# A nanobody against a Streptomyces ATPase domain

A leucine on one helix sat at the centre of the site studied here, flanked by small hydrophobic side chains, with an arginine one turn away. The target was a histidine kinase/HSP90-like ATPase domain-containing protein from Streptomyces, and the binder was a nanobody. All structures were predicted, and every verdict on binding came from assessing those models, not from measurement.

Target sequence: MTFAPLALPPPPAALTLERRLTIRSLLPPRDAQAARIQALTCMATFGWPDPLGLAVATVDHLVRNASQFGRCADKEIGLRIARTEADDLLIDVTDHNPEFPSFEQAAAGFLGKGLWRIAQYGGVVSWHPHECGLGKTVRAVLRGDRS

Starting nanobody: QVQLVESGGGLVQAGGSLRLSCAASGNIFKIYVMGWYRQTPGSQRELVATILFDRDTGAGNTNYVDSVKGRFTISGDNAKNTVYLQMSSLKPEDTAVYYCNLLDANLDRFEVYKYWGQGTQVTVSS

Predicted structure:
Amino acid sequence: MTFAPLALPPPPAALTLERRLTIRSLLPPRDAQAARIQALTCMATFGWPDPLGLAVATVDHLVRNASQFGRCADKEIGLRIARTEADDLLIDVTDHNPEFPSFEQAAAGFLGKGLWRIAQYGGVVSWHPHECGLGKTVRAVLRGDRS
Amino acid sequence: QVQLVESGGGLVQAGGSLRLSCAASGNIFKIYVMGWYRQTPGSQRELVATILFDRDTGAGNTNYVDSVKGRFTISGDNAKNTVYLQMSSLKPEDTAVYYCNLLDANLDRFEVYKYWGQGTQVTVSS
């Protein structure tokens, strides 16, 4: 197996601002708390206008899922938080499990309302396995203020 | 209701130093971010520096825009809910209105509230 760094999928639009972070995974509640704090710091850095609470909740849910189901024990969870030229907020979370067989059930709210809530506020959630077979990226795109 | 009171702006010669202060009053949650932004006429407000506060662990992570790294230091007094910006080696391009910012967060409820100060002018003469 050749060494390849865990690659993030290309963004859906050009980025104006980007933060790439890692969280050394310990336990889902702690990892999610660390992610919420990083999201708050990113919102301050980006000047993200709205909705701040949804952004924090989205990062919390995606990182909590990666921590709980992403085979991240003693490994790093990857986190990208970015602002696009279209004023969308892009959140990528990478983990070490290339599978997400329950994605459609989770997105529909049958496995908790985290992913479902994102969609109810106009966000788009998707996921992609990495070509190397060693992990996946789960992506949320949240629309900024549409006025 | 949270209010921000800024102080410390003024006129200084290039190469000089200034210290800005911003005190937050009111009910503030356990986790919050304070920081400084600056704006010149005709431009968007830009980040200068931020600092995370956690009442249990004190002042934490700081972030800076590249153009001020090594010259500006952000610090905090957790007991006073106050942030400071120590500006050294000032250049004419640092001339701007400096705004204090607070993001107050109830992270367990995913609530974030944003507050701005009224701004303080910093002018760096050549």
């Amino acid at each position: 197996m050749t060494f390849a760094p865990l690659a993030l999928p290309p963004p859906p639009a050009a980025l104006t601002l980007e933060r790439r972070l890692t969280i050394r995974s310990l336990l889902p509640p702690r990892d999610a708390q660390a992610a919420r704090i990083q999201a708050l710091t990113c919102m301050a850095t980006f000047g993200w206008p709205d909705p701040l609470g949804l952004a924090v909740a989205t990062v919390d849910h995606l990182v909590r899922n990666a921590s709980q189901f992403g085979r991240c024990a003693d490994k790093e969870i990857g986190l990208r938080i970015a602002r696009t030229e279209a004023d969308d907020l892009l959140i990528d979370v990478t983990d070490h499990n290339p599978e997400f067989p329950s994605f459609e059930q989770a997105a529909a709210g049958f496995l908790g309302k985290g992913l479902w809530r994102i969609a109810q506020y106009g966000g788009v959630v998707s996921w992609h396995p990495h070509e190397c077979g060693l992990g996946k990226t789960v992506r949320a795109v949240l629309r900024g203020d549409r006025s | 209701q949270v209010q921000l009171v800024e102080s410390g702006g003024g006129l200084v010669q290039a190469g000089g130093s200034l210290r800005l202060s911003c005190a937050a009053s009111g009910n503030i949650f356990k986790i919050y971010v304070m920081g400084w932004y600056r704006q010149t006429p005709g431009s968007q407000r830009e980040l200068v520096a931020t600092i995370l506060f956690d009442r249990d662990t004190g002042a934490g992570n700081t972030n800076y825009v590249d153009s001020v790294k090594g010259r500006f230091t952000i610090s905090g007094d957790n007991a006073k809910n106050t942030v400071y910006l120590q500006m050294s080696s000032l250049k004419p391009e640092d001339t701007a209105v400096y705004y204090c910012n607070l993001l107050d967060a109830n992270l367990d409820r995913f609530e974030v509230y944003k507050y701005w100060g009224q701004g303080t002018q910093v002018t760096v003469s050549s």

Residues are numbered sequentially along each chain, without an antibody numbering scheme. In the starting model, the binder's Val33, Leu103, Ala105 and Val112 surrounded that central leucine, target Leu40, while binder Asp108 formed a salt bridge with target Arg36. Every change below was made in the nanobody, on the best design so far, called the incumbent.

## CDR1 and CDR3 along the helical face

The first design combined Tyr32Trp + Leu103Ala + Leu107Tyr + Phe110Tyr. Tyr32 had grazed target Leu40, and Leu103 had covered target Leu40, Met43 and Ala44. Leu107 had lain against the target's Arg36 and Ile37, and Phe110 against its Arg36, Val56, Ala57 and Asp60. Predicted affinity fell sharply, and the starting design stayed. No reliable complex emerged. Shrinking one central side chain while enlarging others may have spoiled the fit, but no single change could be blamed.

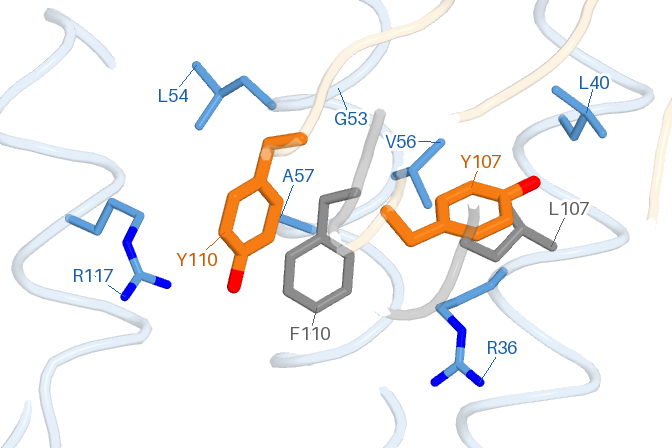
Phe110Tyr and Leu107Tyr, laid onto the earlier pose near target Arg36, Leu40 and Val56, with old side chains gray, new ones orange and target residues blue. Only one of the repeated predictions is pictured each time, with dashes for its possible hydrogen bonds; some don't hold up in repeat predictions, and the text doesn't count them.

Tyr32Phe alone removed a hydroxyl from the CDR1 ring that grazed target Leu40. This was predicted to benefit binding, and the design became the incumbent. Phenylalanine touched Leu40 just as lightly, so the contacts did not explain the gain. A less polar ring may have suited this hydrophobic margin.

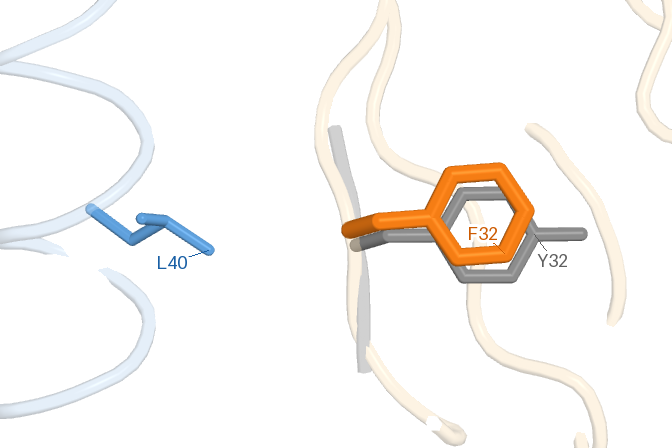
Tyr32Phe beside target Leu40.

Val112Tyr enlarged a CDR3 residue that rested on target Leu40 and Leu52. The variant looked like a much worse binder in the prediction and was dropped. It could not be placed with confidence, perhaps because a space suited to valine could not hold a ring.

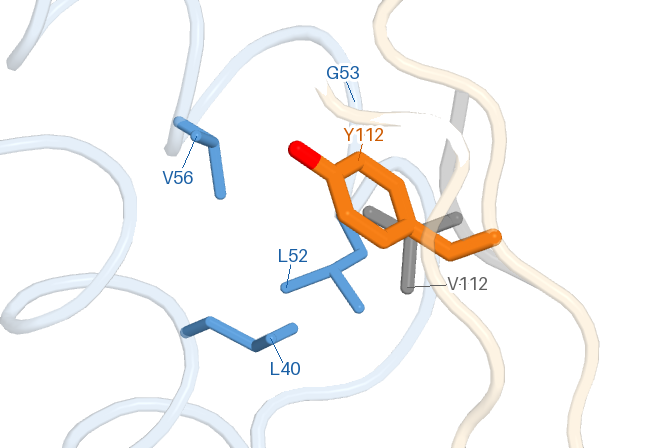
Val112Tyr among target Leu40, Leu52, Gly53 and Val56.

Ala105Gly + Phe110Tyr altered an alanine touching target Leu40 and a ring lying across target Arg36, Val56, Ala57, Asp60 and His61. With both introduced, the nanobody became a tighter predicted binder and the new incumbent. Gly105 made no lasting contact, while Tyr110 kept the ring's packing and added a hydrogen bond to target Asp60. Binder Ile31 also reached target Ile37. A hydroxyl suits a neighbouring carboxylate, although glycine's flexibility could also have contributed.

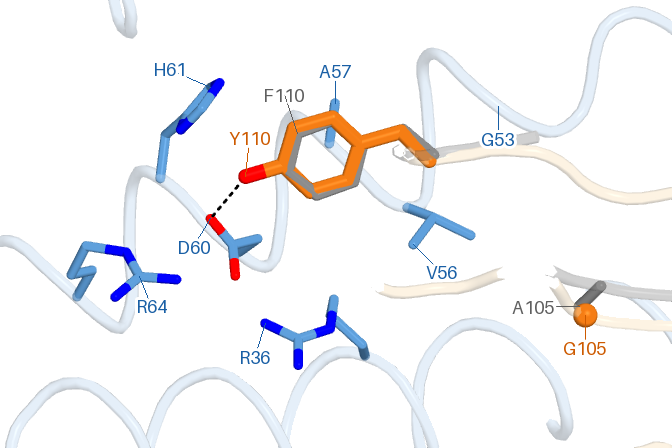
Phe110Tyr and Ala105Gly, with target Arg36, Val56, Asp60 and His61.

Phe32Tyr + Gly105Ala + Arg109Gly + Tyr110Phe reversed the accepted changes, including the hydroxyl bonded to target Asp60, and removed an arginine with no stable target contact. Against the incumbent, it lost heavily on predicted affinity and was discarded. No dependable pose was found. Since it differed from the starting sequence only by Arg109Gly, that arginine may have supported the loop's shape.

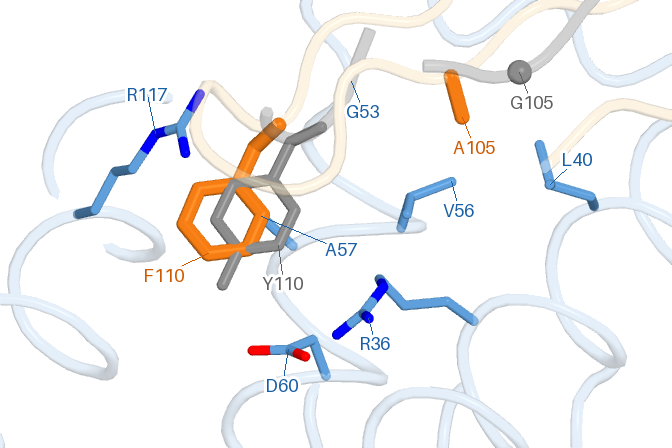
Tyr110Phe and Gly105Ala, with target Arg36, Leu40, Val56 and Asp60.

## The target's Asp50 loop and its surroundings

The next design carried Lys30Asn + Thr50Ser + Asp104Asn + Lys114Thr. Lys30 had brushed target Gln33, Thr50 had rested on target Ala44 and Thr45, Asp104 had lacked a regular partner, and Lys114 had hydrogen-bonded to the backbone of target Trp48. Predicted affinity rose, and all four changes were carried forward.

Thr114 now made both a backbone hydrogen bond and a further hydrogen bond with target Asp50. Neither asparagine engaged the target, and Ser50 only skimmed target Thr45. Binder Val33 and Leu52 gained target Thr41, and Tyr110 gained target Gly53. Meanwhile Leu107 lost a backbone hydrogen bond to target Arg36, and Val112 left target Leu40. The bonding to Asp50 was a plausible source of the gain, though this design did not isolate it.

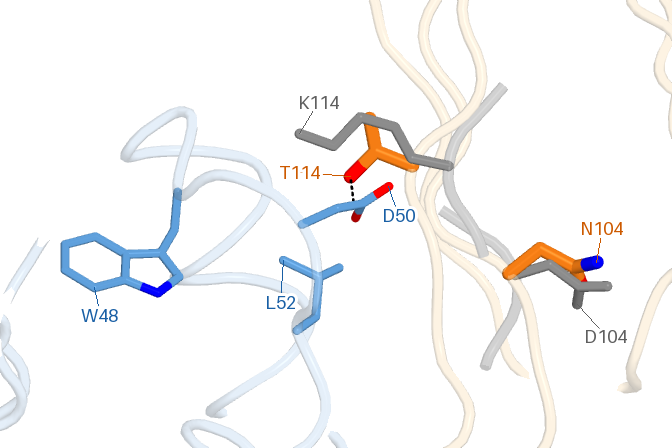
Lys114Thr and Asp104Asn, with target Trp48, Asp50 and Leu52.

Thr114Ile replaced the residue bonded to target Asp50 with one that was also branched but nonpolar. It was predicted to be strongly detrimental, so threonine stayed. Ile114 leaned on target Leu52 and made no hydrogen bonds to Asp50. Hydrophobic contact was apparently a poor substitute for polar pairing here.

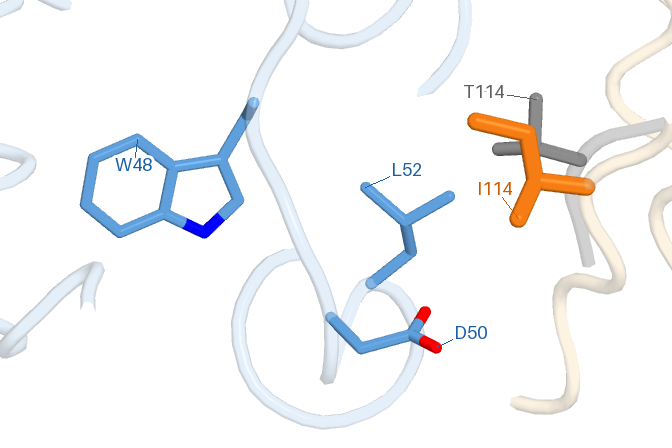
Thr114Ile beside target Trp48, Asp50 and Leu52.

Val112Thr + Tyr113Lys changed the residues resting on target Leu52 and Asp50, respectively. The modelled variant looked far weaker than the incumbent and was set aside. Its position on the target was uncertain. Lysine might have paired with the aspartate, but any such benefit was presumably outweighed by losing the ring, placing a hydroxyl against leucine, or both.

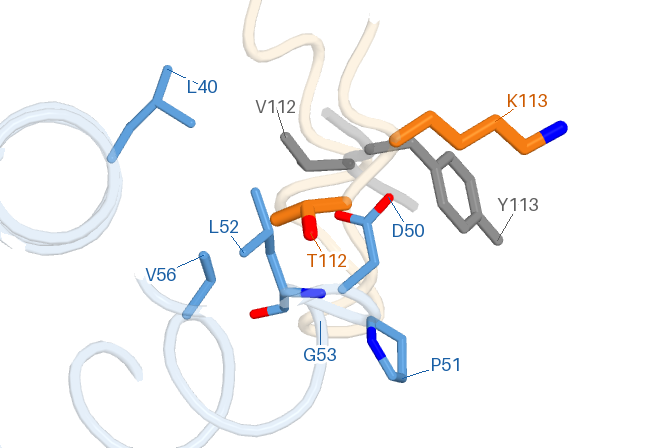
Val112Thr and Tyr113Lys, laid onto the earlier pose near target Leu40, Asp50 and Leu52.

Leu107Ala + Tyr113Asn shortened the leucine lying on target Arg36 and Leu40 and replaced the ring against target Asp50. With these changes the nanobody became a much weaker predicted binder, and the incumbent held. No trustworthy complex was obtained. Both changes removed packing surface, and their effects could not be separated.

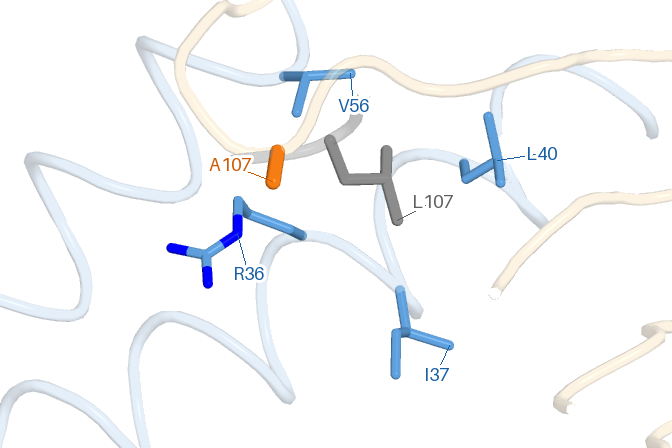
Leu107Ala, laid onto the earlier pose near target Arg36, Ile37 and Leu40.

## CDR1 and CDR2 around target Leu40 and Thr41

Phe32Tyr restored the hydroxyl to the ring at the edge of target Leu40. It lost to the incumbent by a wide margin in predicted affinity and was not kept. The ring still only grazed Leu40. Binder Val112 regained that leucine, but binder Val33 and Leu52 lost target Thr41. Phenylalanine had now been preferred in two backgrounds, perhaps through an indirect effect on how the loops sat.

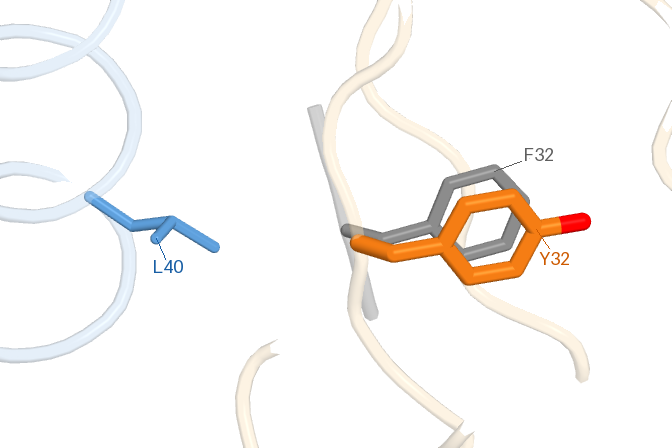
Phe32Tyr next to target Leu40.

Leu52Thr altered the binder's CDR2 leucine, which covered target Ile37 and Thr41. Computed affinity fell steeply, and leucine was retained. Threonine still touched Ile37 and even hydrogen-bonded to Thr41, and binder Val112 reached target Leu40. However, binder Val33 lost target Thr41, Leu103 lost target Met43, and framework Tyr37 lost its hydrogen bond to the backbone of target Gly47. The new bond seemed not to repay the disturbance around it.

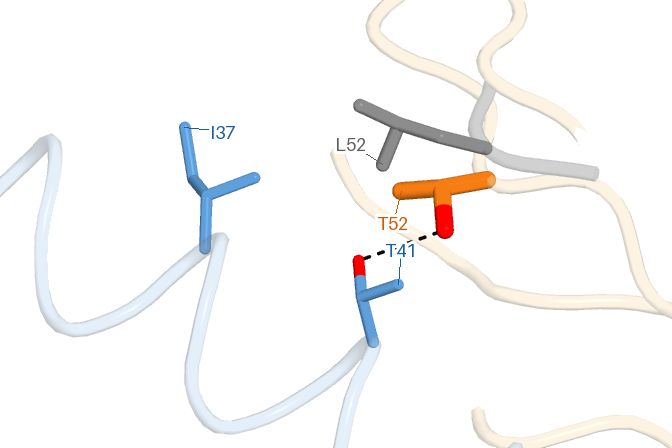
Binder Leu52Thr against target Ile37 and Thr41.

Val33Tyr enlarged a residue seated on target Leu40, Thr41 and Ala44. The change was predicted to be very harmful and was rejected. The model gave no convincing binding mode, probably because valine already sat too close to the helix to leave room for a ring.

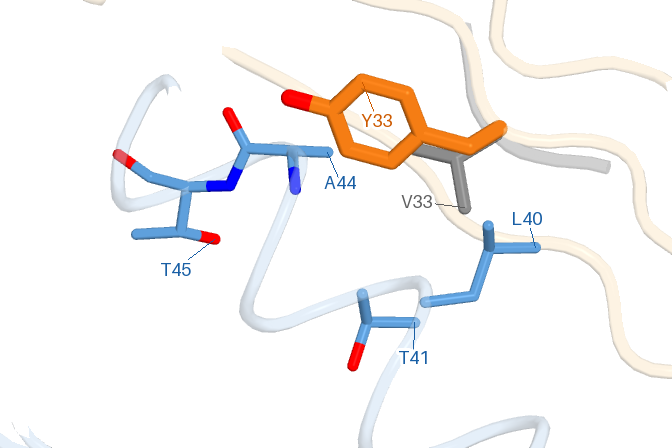
Val33Tyr, laid onto the earlier pose near target Leu40, Thr41 and Ala44.

## CDR3 and CDR2 across both helices

Tyr110Phe removed only the hydroxyl that bonded to target Asp60, from a ring spanning target Arg36, Gly53, Val56, Ala57 and His61. The variant looked like a far worse binder by prediction, so tyrosine stayed. It had no well-defined pose, suggesting that the hydroxyl helped to position CDR3 in this background.

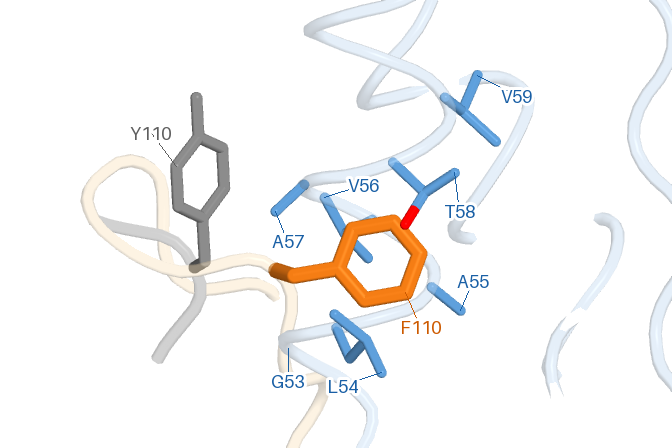
Tyr110Phe, laid onto the earlier pose near target Gly53, Val56 and Ala57.

Asp108Glu lengthened the acid that formed the salt bridge with target Arg36. The nanobody became neither a tighter nor a weaker predicted binder, and the incumbent remained. Glu108 made only glancing contact with Arg36, and binder Tyr110 no longer lay against that arginine. The salt bridge thus appeared to contribute little, as is common for ion pairs exposed to water.

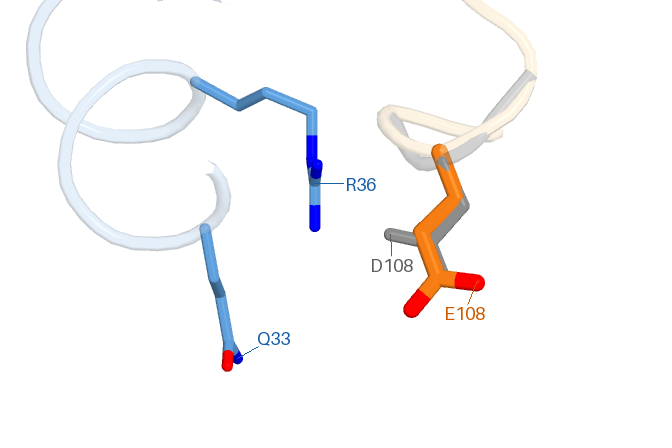
Asp108Glu near target Gln33 and Arg36.

Asp54Asn + Leu103Phe changed an acid that brushed target Ile37 and a leucine nested among target Leu40, Met43, Ala44 and Leu52. The pair lost badly on predicted affinity and was dropped. Asn54 behaved much like the aspartate, but Phe103 gave up Leu40, which binder Val112 picked up. Binder Val33 and Leu52 lost target Thr41, and Thr114 lost its backbone bond to target Asp50. The bulkier ring was the likelier cause, perhaps by shifting its neighbours.

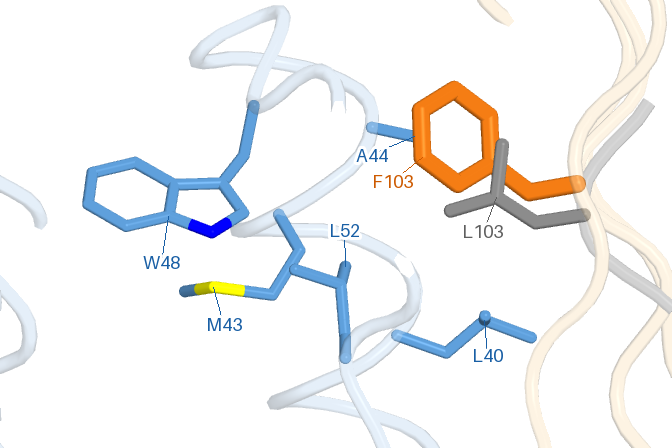
Leu103Phe among target Leu40, Met43, Ala44 and Leu52.

Ser50Thr + Asp54Asn + Tyr110Phe + Thr114Ser altered residues lightly touching target Thr45 and Ile37, along with those hydrogen-bonded to target Asp60 and Asp50. Predicted affinity stayed about level, and the incumbent was kept. Thr50 rested on target Ala44, and Asn54 still brushed Ile37. Phe110 kept its packing without the hydrogen bond, while Ser114 kept only the backbone bond to Asp50.

The hydroxyl at position 110 was therefore not indispensable. Its value seemed to depend on the other residues, although the contacts did not reveal what compensated. Tolerance of Asp54Asn here also pointed toward Leu103Phe in the preceding loss.

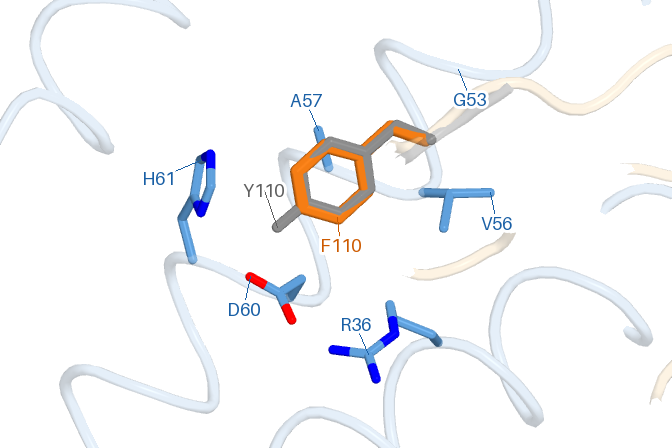
Tyr110Phe with target Arg36, Val56, Asp60 and His61.

Ser50Gln + Leu52Tyr + Tyr110His + Val112His changed the serine skimming target Thr45, the leucine on target Ile37 and Thr41, the ring bonded to target Asp60, and the valine on target Leu52. Together they were predicted to be severely detrimental, and none was adopted. No credible complex formed in the model. Larger or more polar groups probably fitted these largely hydrophobic contacts poorly, but their individual effects were unknown.

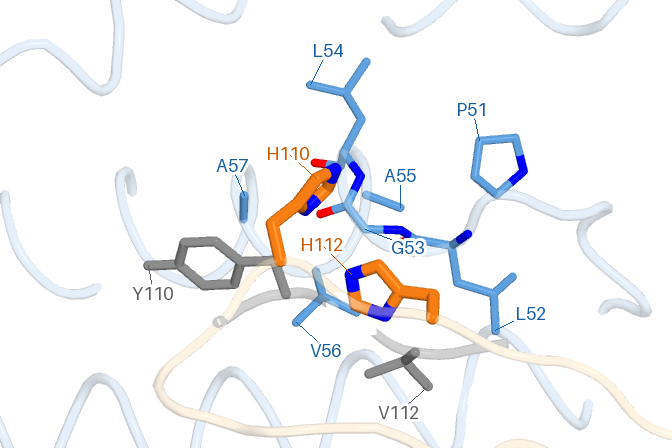
Tyr110His and Val112His, laid onto the earlier pose near target Leu52, Gly53 and Val56.

Leu107Gln put an amide in place of the leucine lying on target Arg36 and Leu40. The variant looked much weaker in the prediction and was not retained. It could not be positioned reliably. Glutamine is similar in size, so the position probably needed nonpolar surface against Leu40 and the hydrocarbon stem of Arg36.

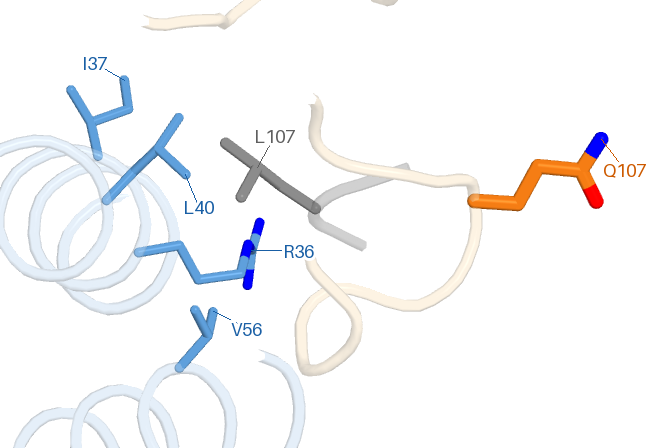
Leu107Gln, laid onto the earlier pose near target Arg36, Ile37 and Leu40.

## What the target wants from a binder

The best design carried Lys30Asn + Tyr32Phe + Thr50Ser + Asp104Asn + Ala105Gly + Phe110Tyr + Lys114Thr. Its modelled interface was confident, and it was predicted to bind far better than the starting nanobody.

Final nanobody: QVQLVESGGGLVQAGGSLRLSCAASGNIFNIFVMGWYRQTPGSQRELVASILFDRDTGAGNTNYVDSVKGRFTISGDNAKNTVYLQMSSLKPEDTAVYYCNLLNGNLDRYEVYTYWGQGTQVTVSS

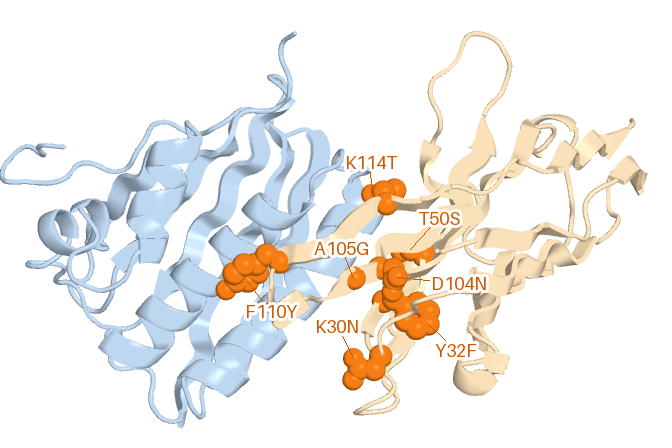
The final complex, with the target pale blue, the binder pale orange and side chains that differ from the start as orange spheres.

The predictions favored a close-fitting aliphatic core over target Ile37, Leu40, Thr41, Met43, Ala44 and Leu52, supplied by binder Val33, Leu52, Leu103, Leu107 and Val112. Beside it, they preferred phenylalanine to tyrosine at binder position 32.

Toward the edges, they favored an aromatic residue at binder position 110, most safely tyrosine bonded to target Asp60, and a small hydroxyl-bearing residue at 114 facing target Asp50. Binder Tyr113 also lay against Asp50 and seemed worth keeping, though it was never changed alone. Binder position 108 accepted either acid. The framework contacts of binder Tyr37, Leu47 and Asn63 persisted but went untested.

The changes to avoid, according to these models, were rings in place of the core valines, polar replacements for the core leucines and a nonpolar residue at binder position 114.